User: This site is a helical surface where small, greasy alanines sit among positively charged arginines and lysines. A binder has to cover the flat nonpolar patches without stranding those charges. Here are the two chains I'm starting from.

Target, a hemerythrin family protein from bacteria: MTLIKWGEELSTGVGFVDSEHKMLVNMINELNDAMLEQHGKDVVGRIITRMAAYAKTHFAHEEKEMLACSFSGYKAHKKEHDDFIDKVADLKQELDEGRIMVTTDTMKFLKSWLTSHILVTDKLYVDSFVSHGVH

Starting design, a 65-residue minibinder: NPKRKFKMAIVIASLEMIQEYAEALINGDSDMSAEELIEEIYYHTEAALSMLDEIEELEEEERKQ

Co-folded model of the target and the binder:
Amino acid sequence: MTLIKWGEELSTGVGFVDSEHKMLVNMINELNDAMLEQHGKDVVGRIITRMAAYAKTHFAHEEKEMLACSFSGYKAHKKEHDDFIDKVADLKQELDEGRIMVTTDTMKFLKSWLTSHILVTDKLYVDSFVSHGVH
Amino acid sequence: NPKRKFKMAIVIASLEMIQEYAEALINGDSDMSAEELIEEIYYHTEAALSMLDEIEELEEEERKQ
């Protein structure tokens, strides 16, 4: 089952952003599949950590371009990025300590966060990126 | 500090992904072009270095308390 289907509505129109968002969507779908297939916490935990590593890579790329464009919303945008990584850290710790399992509610949170971040927060930098030649 | 430990796990995962991309480049066993693989290596390296800076900052904050 595909938790997040990539569609044109998720496109920002910035090439590297759309490519990296597609990769994040694929990783979230992989985590959902591992949950549905009832893989153990070591497998699920590894997928979460790799997803967070890619998210950090993607966030670093966006942040670098935001600074290069002198985008006024940089601090607020970076705060959202840092908060997401912190929330994923909390999730991983609770999983490792056996207090939670990855559930459909966990997956709804990740889907909702990513889609909202793309559709609302990322849209705020699009005009700045385009005007500075970032595609 | 659990946050520091997770941030280190992210660094390790980034290094593992870098190694995977480098092996694909060396072996020619990938749907990605050489340029795309090199670009992935570059940005994962940047992310890992940035995360190491964050880890150092957390360690410094802990020493000041």
């Amino acid at each position: 089952m595909t938790l997040i289907k990539w569609g044109e509505e998720l496109s920002t129109g910035v090439g590297f952003v759309d490519s990296e968002h597609k990769m994040l969507v694929n990783m979230i779908n992989e985590l959902n599949d591992a949950m549905l297939e009832q893989h153990g916490k070591d497998v699920v935990g590894r997928i979460i950590t790799r997803m967070a590593a890619y998210a950090k890579t993607h966030f670093a790329h966006e942040e670098k371009e935001m600074l290069a464009c002198s985008f006024s919303g940089y601090k607020a945008h970076k705060k959202e990025h840092d908060d997401f990584i912190d929330k994923v850290a909390d999730l991983k710790q609770e999983l490792d300590e056996g207090r939670i399992m990855v559930t459909t509610d966990t997956m709804k949170f990740l889907k909702s966060w990513l889609t909202s971040h793309i559709l609302v927060t990322d849209k705020l930098y699009v005009d700045s990126f385009v005007s500075h030649g970032v595609h | 500090n659990p946050k520091r430990k997770f941030k280190m796990a992210i660094v390790i995962a980034s290094l593992e992904m870098i190694q995977e991309y480098a092996e694909a480049l060396i072996n020619g066993d990938s749907d990605m072009s050489a340029e795309e693989l090199i670009e992935e290596i570059y940005y994962h390296t940047e992310a890992a270095l940035s995360m190491l800076d964050e880890i150092e900052e957390l360690e410094e904050e802990e020493r000041k308390q």

How does the binder meet that problem?

Reply: With two helices. On helix 1, the binder's Phe6 lies against target Val88, Ala89 and Lys92, Ile10 against Ala52 and Ala53, and Met17 against Arg50, while Glu20 forms a salt bridge with Arg50. On helix 2, Tyr43 touches target His61, His44 touches Tyr54 and Thr57, and Glu54 pairs with Lys56. Keep in mind that these structures are models and the binding effects are predictions scored from them; nothing here was measured.

User: Does the E40D + Y42L variant hold on to the target more tightly?

Reply: Seemingly not; its predicted grip stays similar, so the starting design remains the running best. Both changes are on helix 2. Glu40 only grazes target Tyr54, and Asp40 ends up near target Glu20, a like charge. Tyr42 gives up a hydrogen bond to target Lys64, and Leu42 finds no steady contact. Elsewhere, the binder's Glu46 picks up a salt bridge with that same lysine, which may offset the loss.

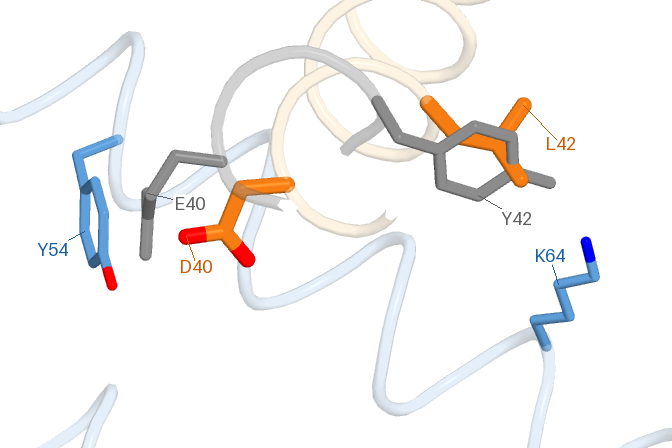
Close-up of E40D + Y42L with target Tyr54 and Lys64; old side chains are gray, new ones orange and target residues blue. In every panel, a dashed line is a polar contact in that particular model; the text counts only contacts that most of the models share.

User: Should I expect M17E + E20D to boost binding?

Reply: No, expect no real change in the prediction; the starting design stays in front. On helix 1, Met17 loses its contact with target Arg50, and Glu20 loses its salt bridge to the same residue. Neither Glu17 nor Asp20 makes a steady contact. New contacts appear elsewhere, including a salt bridge from the binder's Lys3 to target Asp90, and they may make up for what is lost.

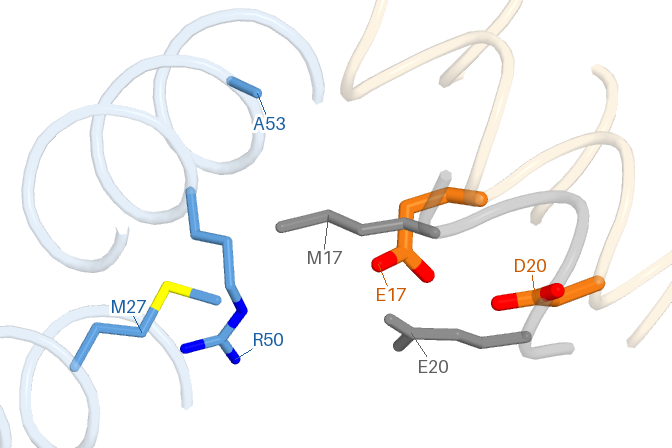
Close-up of M17E + E20D with target Met27, Arg50 and Ala53.

User: Give me a call on K3Y: keep, cut, or indifferent?

Reply: Indifferent; predicted binding is flat, and the starting design is still the running best. Lys3, near the start of helix 1, has no steady contact. Tyr3 rests on target Ala89 and hydrogen-bonds to Asp90, yet the prediction doesn't improve. The contacts alone don't explain why.

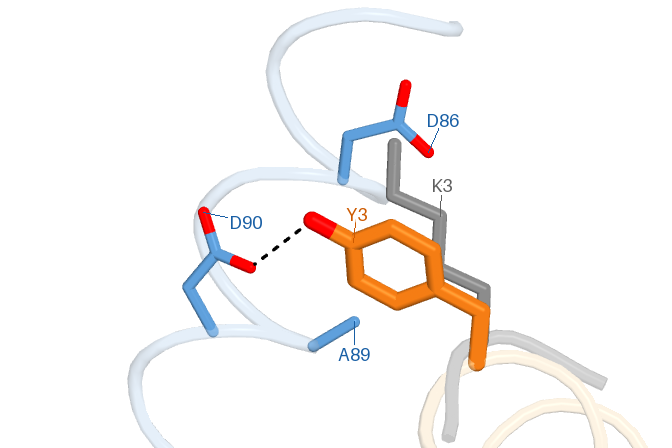
Close-up of K3Y with target Asp86, Ala89 and Asp90.

User: Does the I10L + E54I variant hold on more tightly?

Reply: Seemingly not; the modelled grip is about the same, and the running best doesn't change. On helix 1, Leu10 covers target Ala52 and Ala53 just as Ile10 does, which fits two nonpolar side chains of equal size. On helix 2, Ile54 can't replace the salt bridge that Glu54 makes with target Lys56. Losing it carries no visible penalty in this pairing.

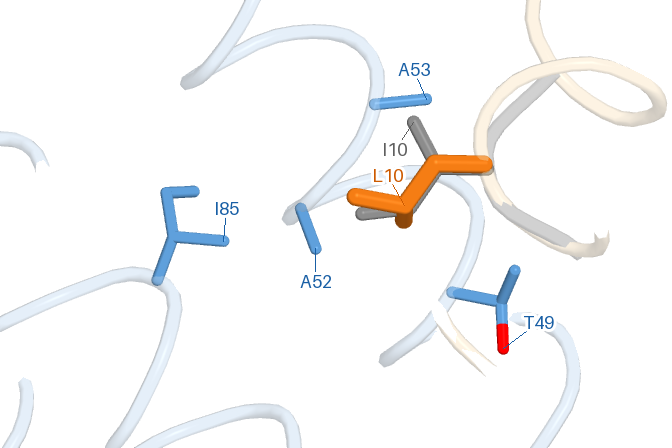
Close-up of I10L with target Thr49, Ala52, Ala53 and Ile85.

User: Should I expect M17F to boost binding?

Reply: Yes, a boost is predicted, and this variant becomes the running best. Met17 touches only target Arg50, while Phe17 reaches both Arg50 and Tyr54. The binder's Tyr43 also gains contact with target Ala60, although Ala13 loses Arg50. The likely reason is that a large aromatic side chain covers more of this surface.

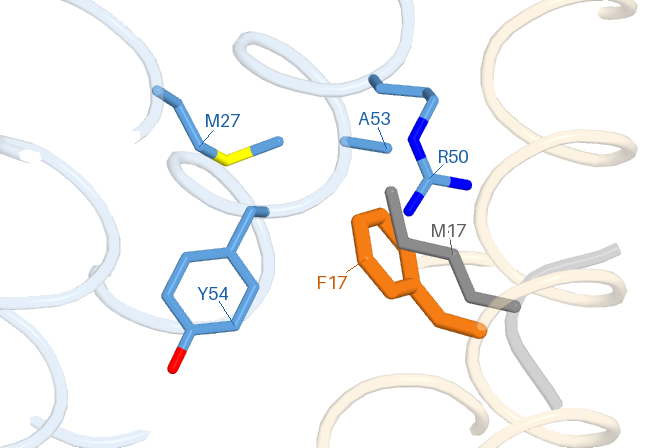
Close-up of M17F with target Met27, Arg50, Ala53 and Tyr54.

User: Working from Phe17 now, give me a call on A9T + F17H: keep, cut, or indifferent?

Reply: Cut; predicted binding falls sharply, so the Phe17 design stays the running best. Ala9 only brushes target Thr49, whereas Phe17 covers Arg50 and Tyr54. The model can't place either Thr9 or His17 with confidence, so their contacts can't be read. Histidine is aromatic too, but smaller and more polar than phenylalanine, which may hurt here. Thr9 could share the blame.

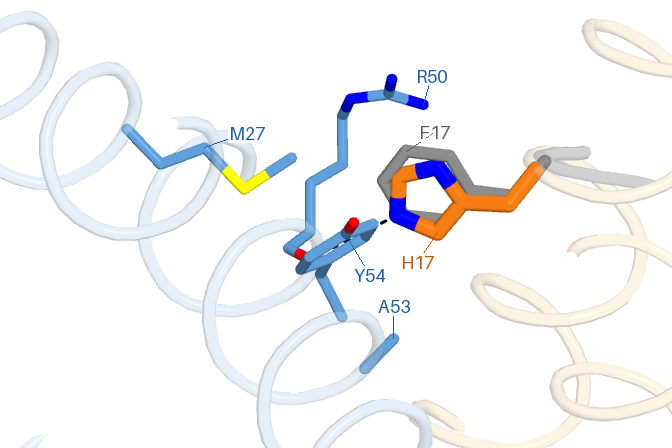
Close-up of F17H with target Met27, Arg50, Ala53 and Tyr54.

User: Does the F17A variant hold on more tightly?

Reply: Seemingly not; its grip is predicted to loosen badly, and Phe17 stays. This is a single change, so the loss belongs to position 17. Ala17 has no steady contact where Phe17 touched target Arg50 and Tyr54, presumably because its side chain is too short to reach them.

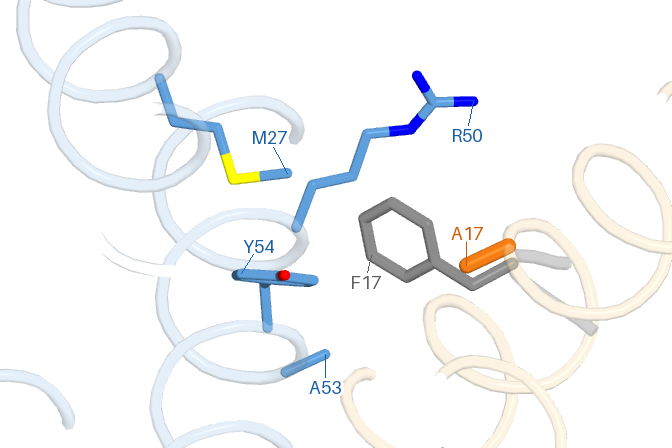
Close-up of F17A with target Met27, Arg50, Ala53 and Tyr54.

User: Should I expect E16Q + F17L to boost binding?

Reply: No, expect a steep decline; the running best is unchanged. Leu17 merely skims target Arg50 and Ala53, and the binder's Tyr43 loses Ala60. Gln16 also drops the slight contact Glu16 had with Arg50. Leucine is nonpolar but smaller than phenylalanine, which probably leaves the surface less covered. The loss of negative charge at position 16 may contribute, and this pair can't separate the two.

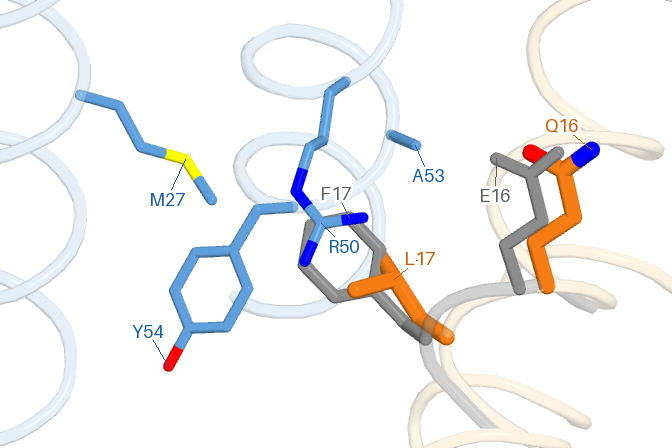
Close-up of E16Q + F17L with target Met27, Arg50, Ala53 and Tyr54.

User: Give me a call on F17M + E40D: keep, cut, or indifferent?

Reply: Cut; binding is predicted to worsen, and the running best keeps Phe17. Met17 holds target Arg50 but loses Tyr54. Position 40 has an acid near target Glu20 either way. The binder's Ala13 gains Thr49 and Arg50, apparently too little to compensate for the missing aromatic ring.

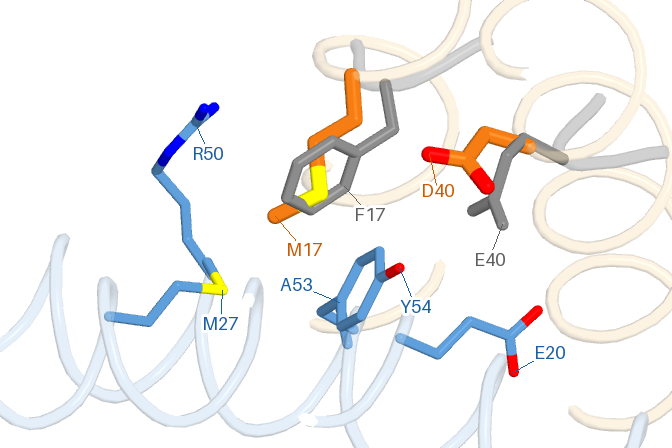
Close-up of F17M + E40D with target Glu20, Met27, Arg50, Ala53 and Tyr54.

User: Does the P2S + F17M variant hold on more tightly?

Reply: Seemingly not; the computed grip loosens, and the running best stands. At the start of helix 1, Ser2 keeps Pro2's contact with target Gln93 and adds a hydrogen bond. Met17 still touches both Arg50 and Tyr54 here, so the contact list doesn't account for the decline.

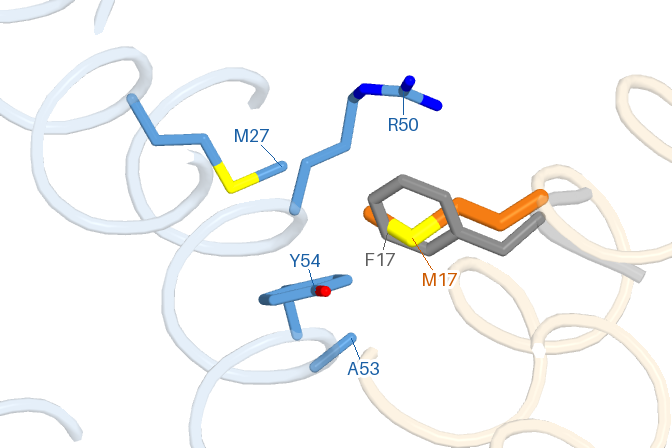
Close-up of F17M, from the P2S + F17M variant, with target Met27, Arg50, Ala53 and Tyr54.

User: Should I expect F17M + L58I to boost binding?

Reply: No, expect a decline in the prediction; Phe17 is kept again. Position 58, on helix 2, has no steady target contact as either leucine or isoleucine. Met17 keeps Arg50 and loses Tyr54, while the binder's Ala13 gains Thr49 and Arg50. The smaller reach of methionine is the likelier cause, though the pair doesn't prove it.

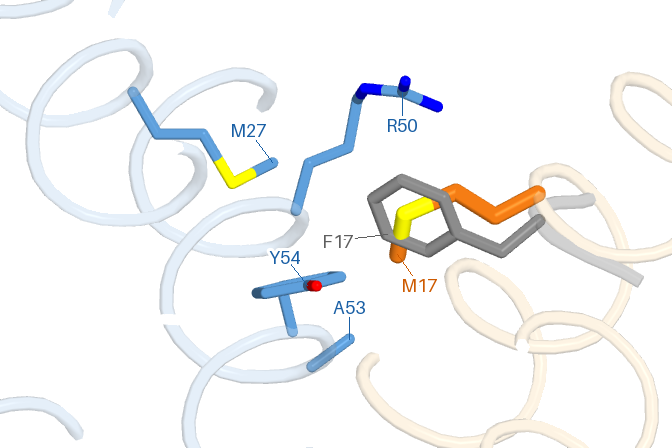
Close-up of F17M, from the F17M + L58I variant, with target Met27, Arg50, Ala53 and Tyr54.

User: Give me a call on D29T + I55V: keep, cut, or indifferent?

Reply: Indifferent; predicted binding is flat, and the running best carries on unchanged. Position 29 is in the loop and position 55 on helix 2, and neither has a steady target contact before or after. That probably explains why so little happens.

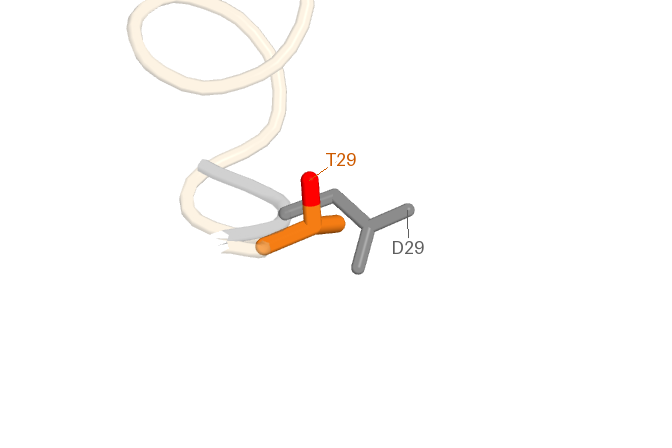
Close-up of D29T, with no target residue near enough to be drawn.

User: Does the I10V + H44V variant hold on more tightly?

Reply: Seemingly yes; a firmer grip is predicted, and both changes join Phe17 in the running best. The contacts don't make the reason obvious. Val10 keeps target Ala53 but gives up Ala52, and Val44 keeps Thr57 but loses Tyr54 and a hydrogen bond to Thr57. Meanwhile the binder's Ala13 gains Thr49 and Arg50. Perhaps the slimmer valines let the helices settle closer, but the pair can't show which change matters.

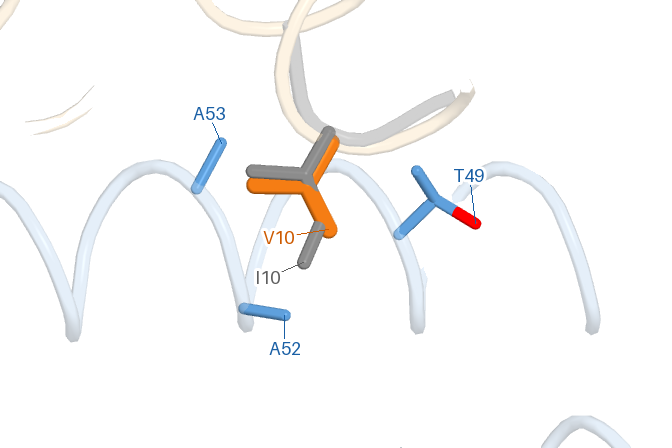
Close-up of I10V with target Thr49, Ala52 and Ala53.

User: Should I expect E39T + V44T to boost binding?

Reply: Yes, a further boost is predicted, and this variant becomes the running best. Both positions are on helix 2. Thr39 only grazes target His61, which Glu39 had covered more fully. Thr44 swaps Val44's nonpolar contact with Thr57 for a hydrogen bond. Matching one polar side chain with another may help there, but the share of each change is unknown.

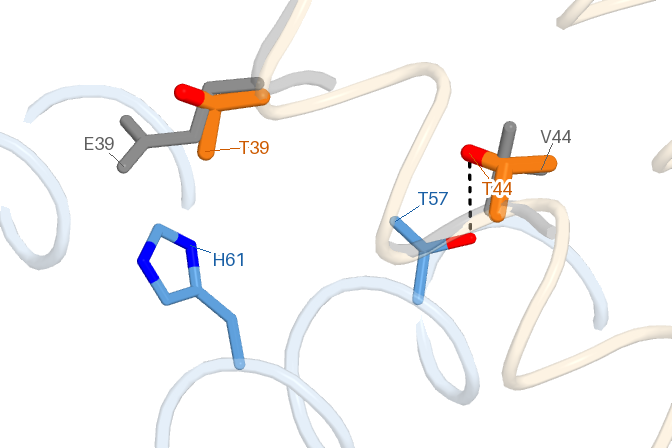
Close-up of E39T + V44T with target Thr57 and His61.

User: Give me a call on V10N + A47D: keep, cut, or indifferent?

Reply: Cut; a large drop in binding is predicted, and the running best holds. The surprise is that Asp47 gains a salt bridge with target Lys56 and a hydrogen bond to Thr57. Asn10 still touches Ala53. However, the binder's Tyr43 loses Ala60, Phe17 loses Ala53, and Thr44 loses its hydrogen bond to Thr57. Placing polar groups against a nonpolar patch may cost more than the new bonds return, though neither change can be blamed alone.

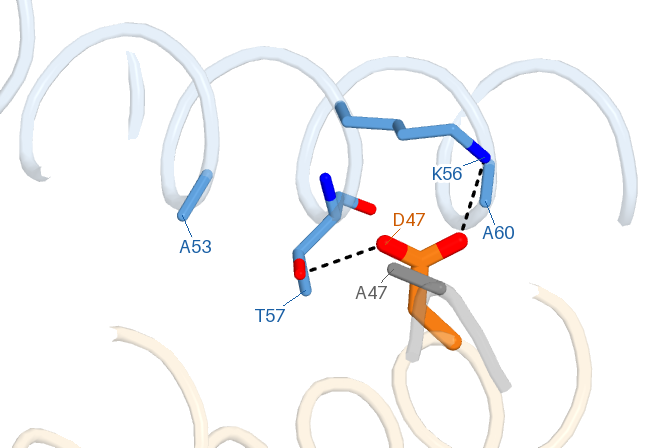
Close-up of A47D with target Ala53, Lys56, Thr57 and Ala60.

User: Does the Y43E variant hold on more tightly?

Reply: Seemingly not; its predicted grip loosens, and the running best is kept. Tyr43, on helix 2, covers target Ala60, His61 and Lys64. Glu43 keeps His61 and forms a salt bridge with Lys64 but loses Ala60, and Thr44's hydrogen bond to Thr57 disappears as well. The new charge pair seems a poor trade for the broad aromatic side chain.

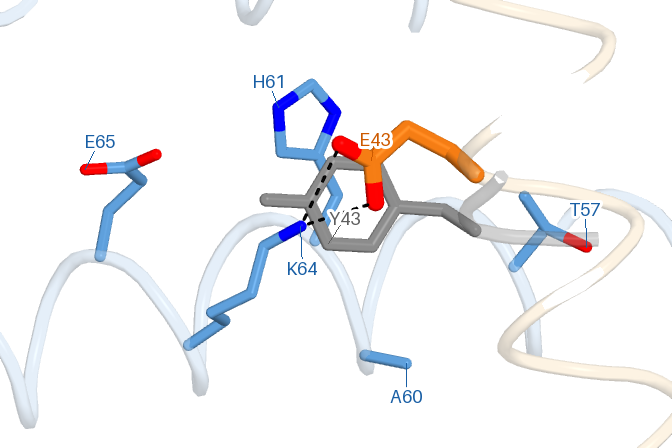
Close-up of Y43E with target Thr57, Ala60, His61, Lys64 and Glu65.

User: So which design comes out on top?

Reply: The one carrying I10V, M17F, E39T and H44T, predicted to bind far better than the starting design.

Final design: NPKRKFKMAVVIASLEFIQEYAEALINGDSDMSAEELITEIYYTTEAALSMLDEIEELEEEERKQ

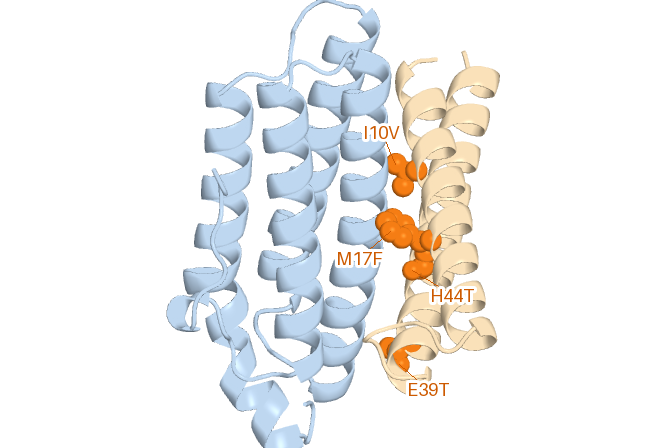
The whole final complex, with the target pale blue, the binder pale orange, and the side chains that differ from the start as orange spheres.

User: What does this target want from a binder, then?

Reply: Above all, the predictions favor a large aromatic at position 17, against target Arg50, Ala53 and Tyr54. Phenylalanine beats methionine there as a single change, and alanine is far worse. Leucine and histidine also do badly, though each came with a second change. Position 43 favors tyrosine over glutamate, again as a single change, to cover Ala60, His61 and Lys64.

Position 10 suits a modest nonpolar side chain against Ala53: valine is in the final design, leucine looks neutral in its pair, and asparagine appears in a pair that fails badly. Threonine at 44 can hydrogen-bond to Thr57, and small Ala47 fits beside Lys56, but the evidence for both comes from paired changes.

Acids at 16, 20 and 54 answer Arg46, Arg50 and Lys56. They look supportive rather than decisive, since pairs that remove the salt bridges at 20 or 54 come out level. Phe6, against Val88, Ala89 and Lys92, looks like part of the core, but no change tests it.

What to avoid is shrinking the aromatics at 17 or 43, or trading nonpolar cover for a new charge pair just because it adds a bond. Extra contacts at the edge, as at position 3, promise little by themselves.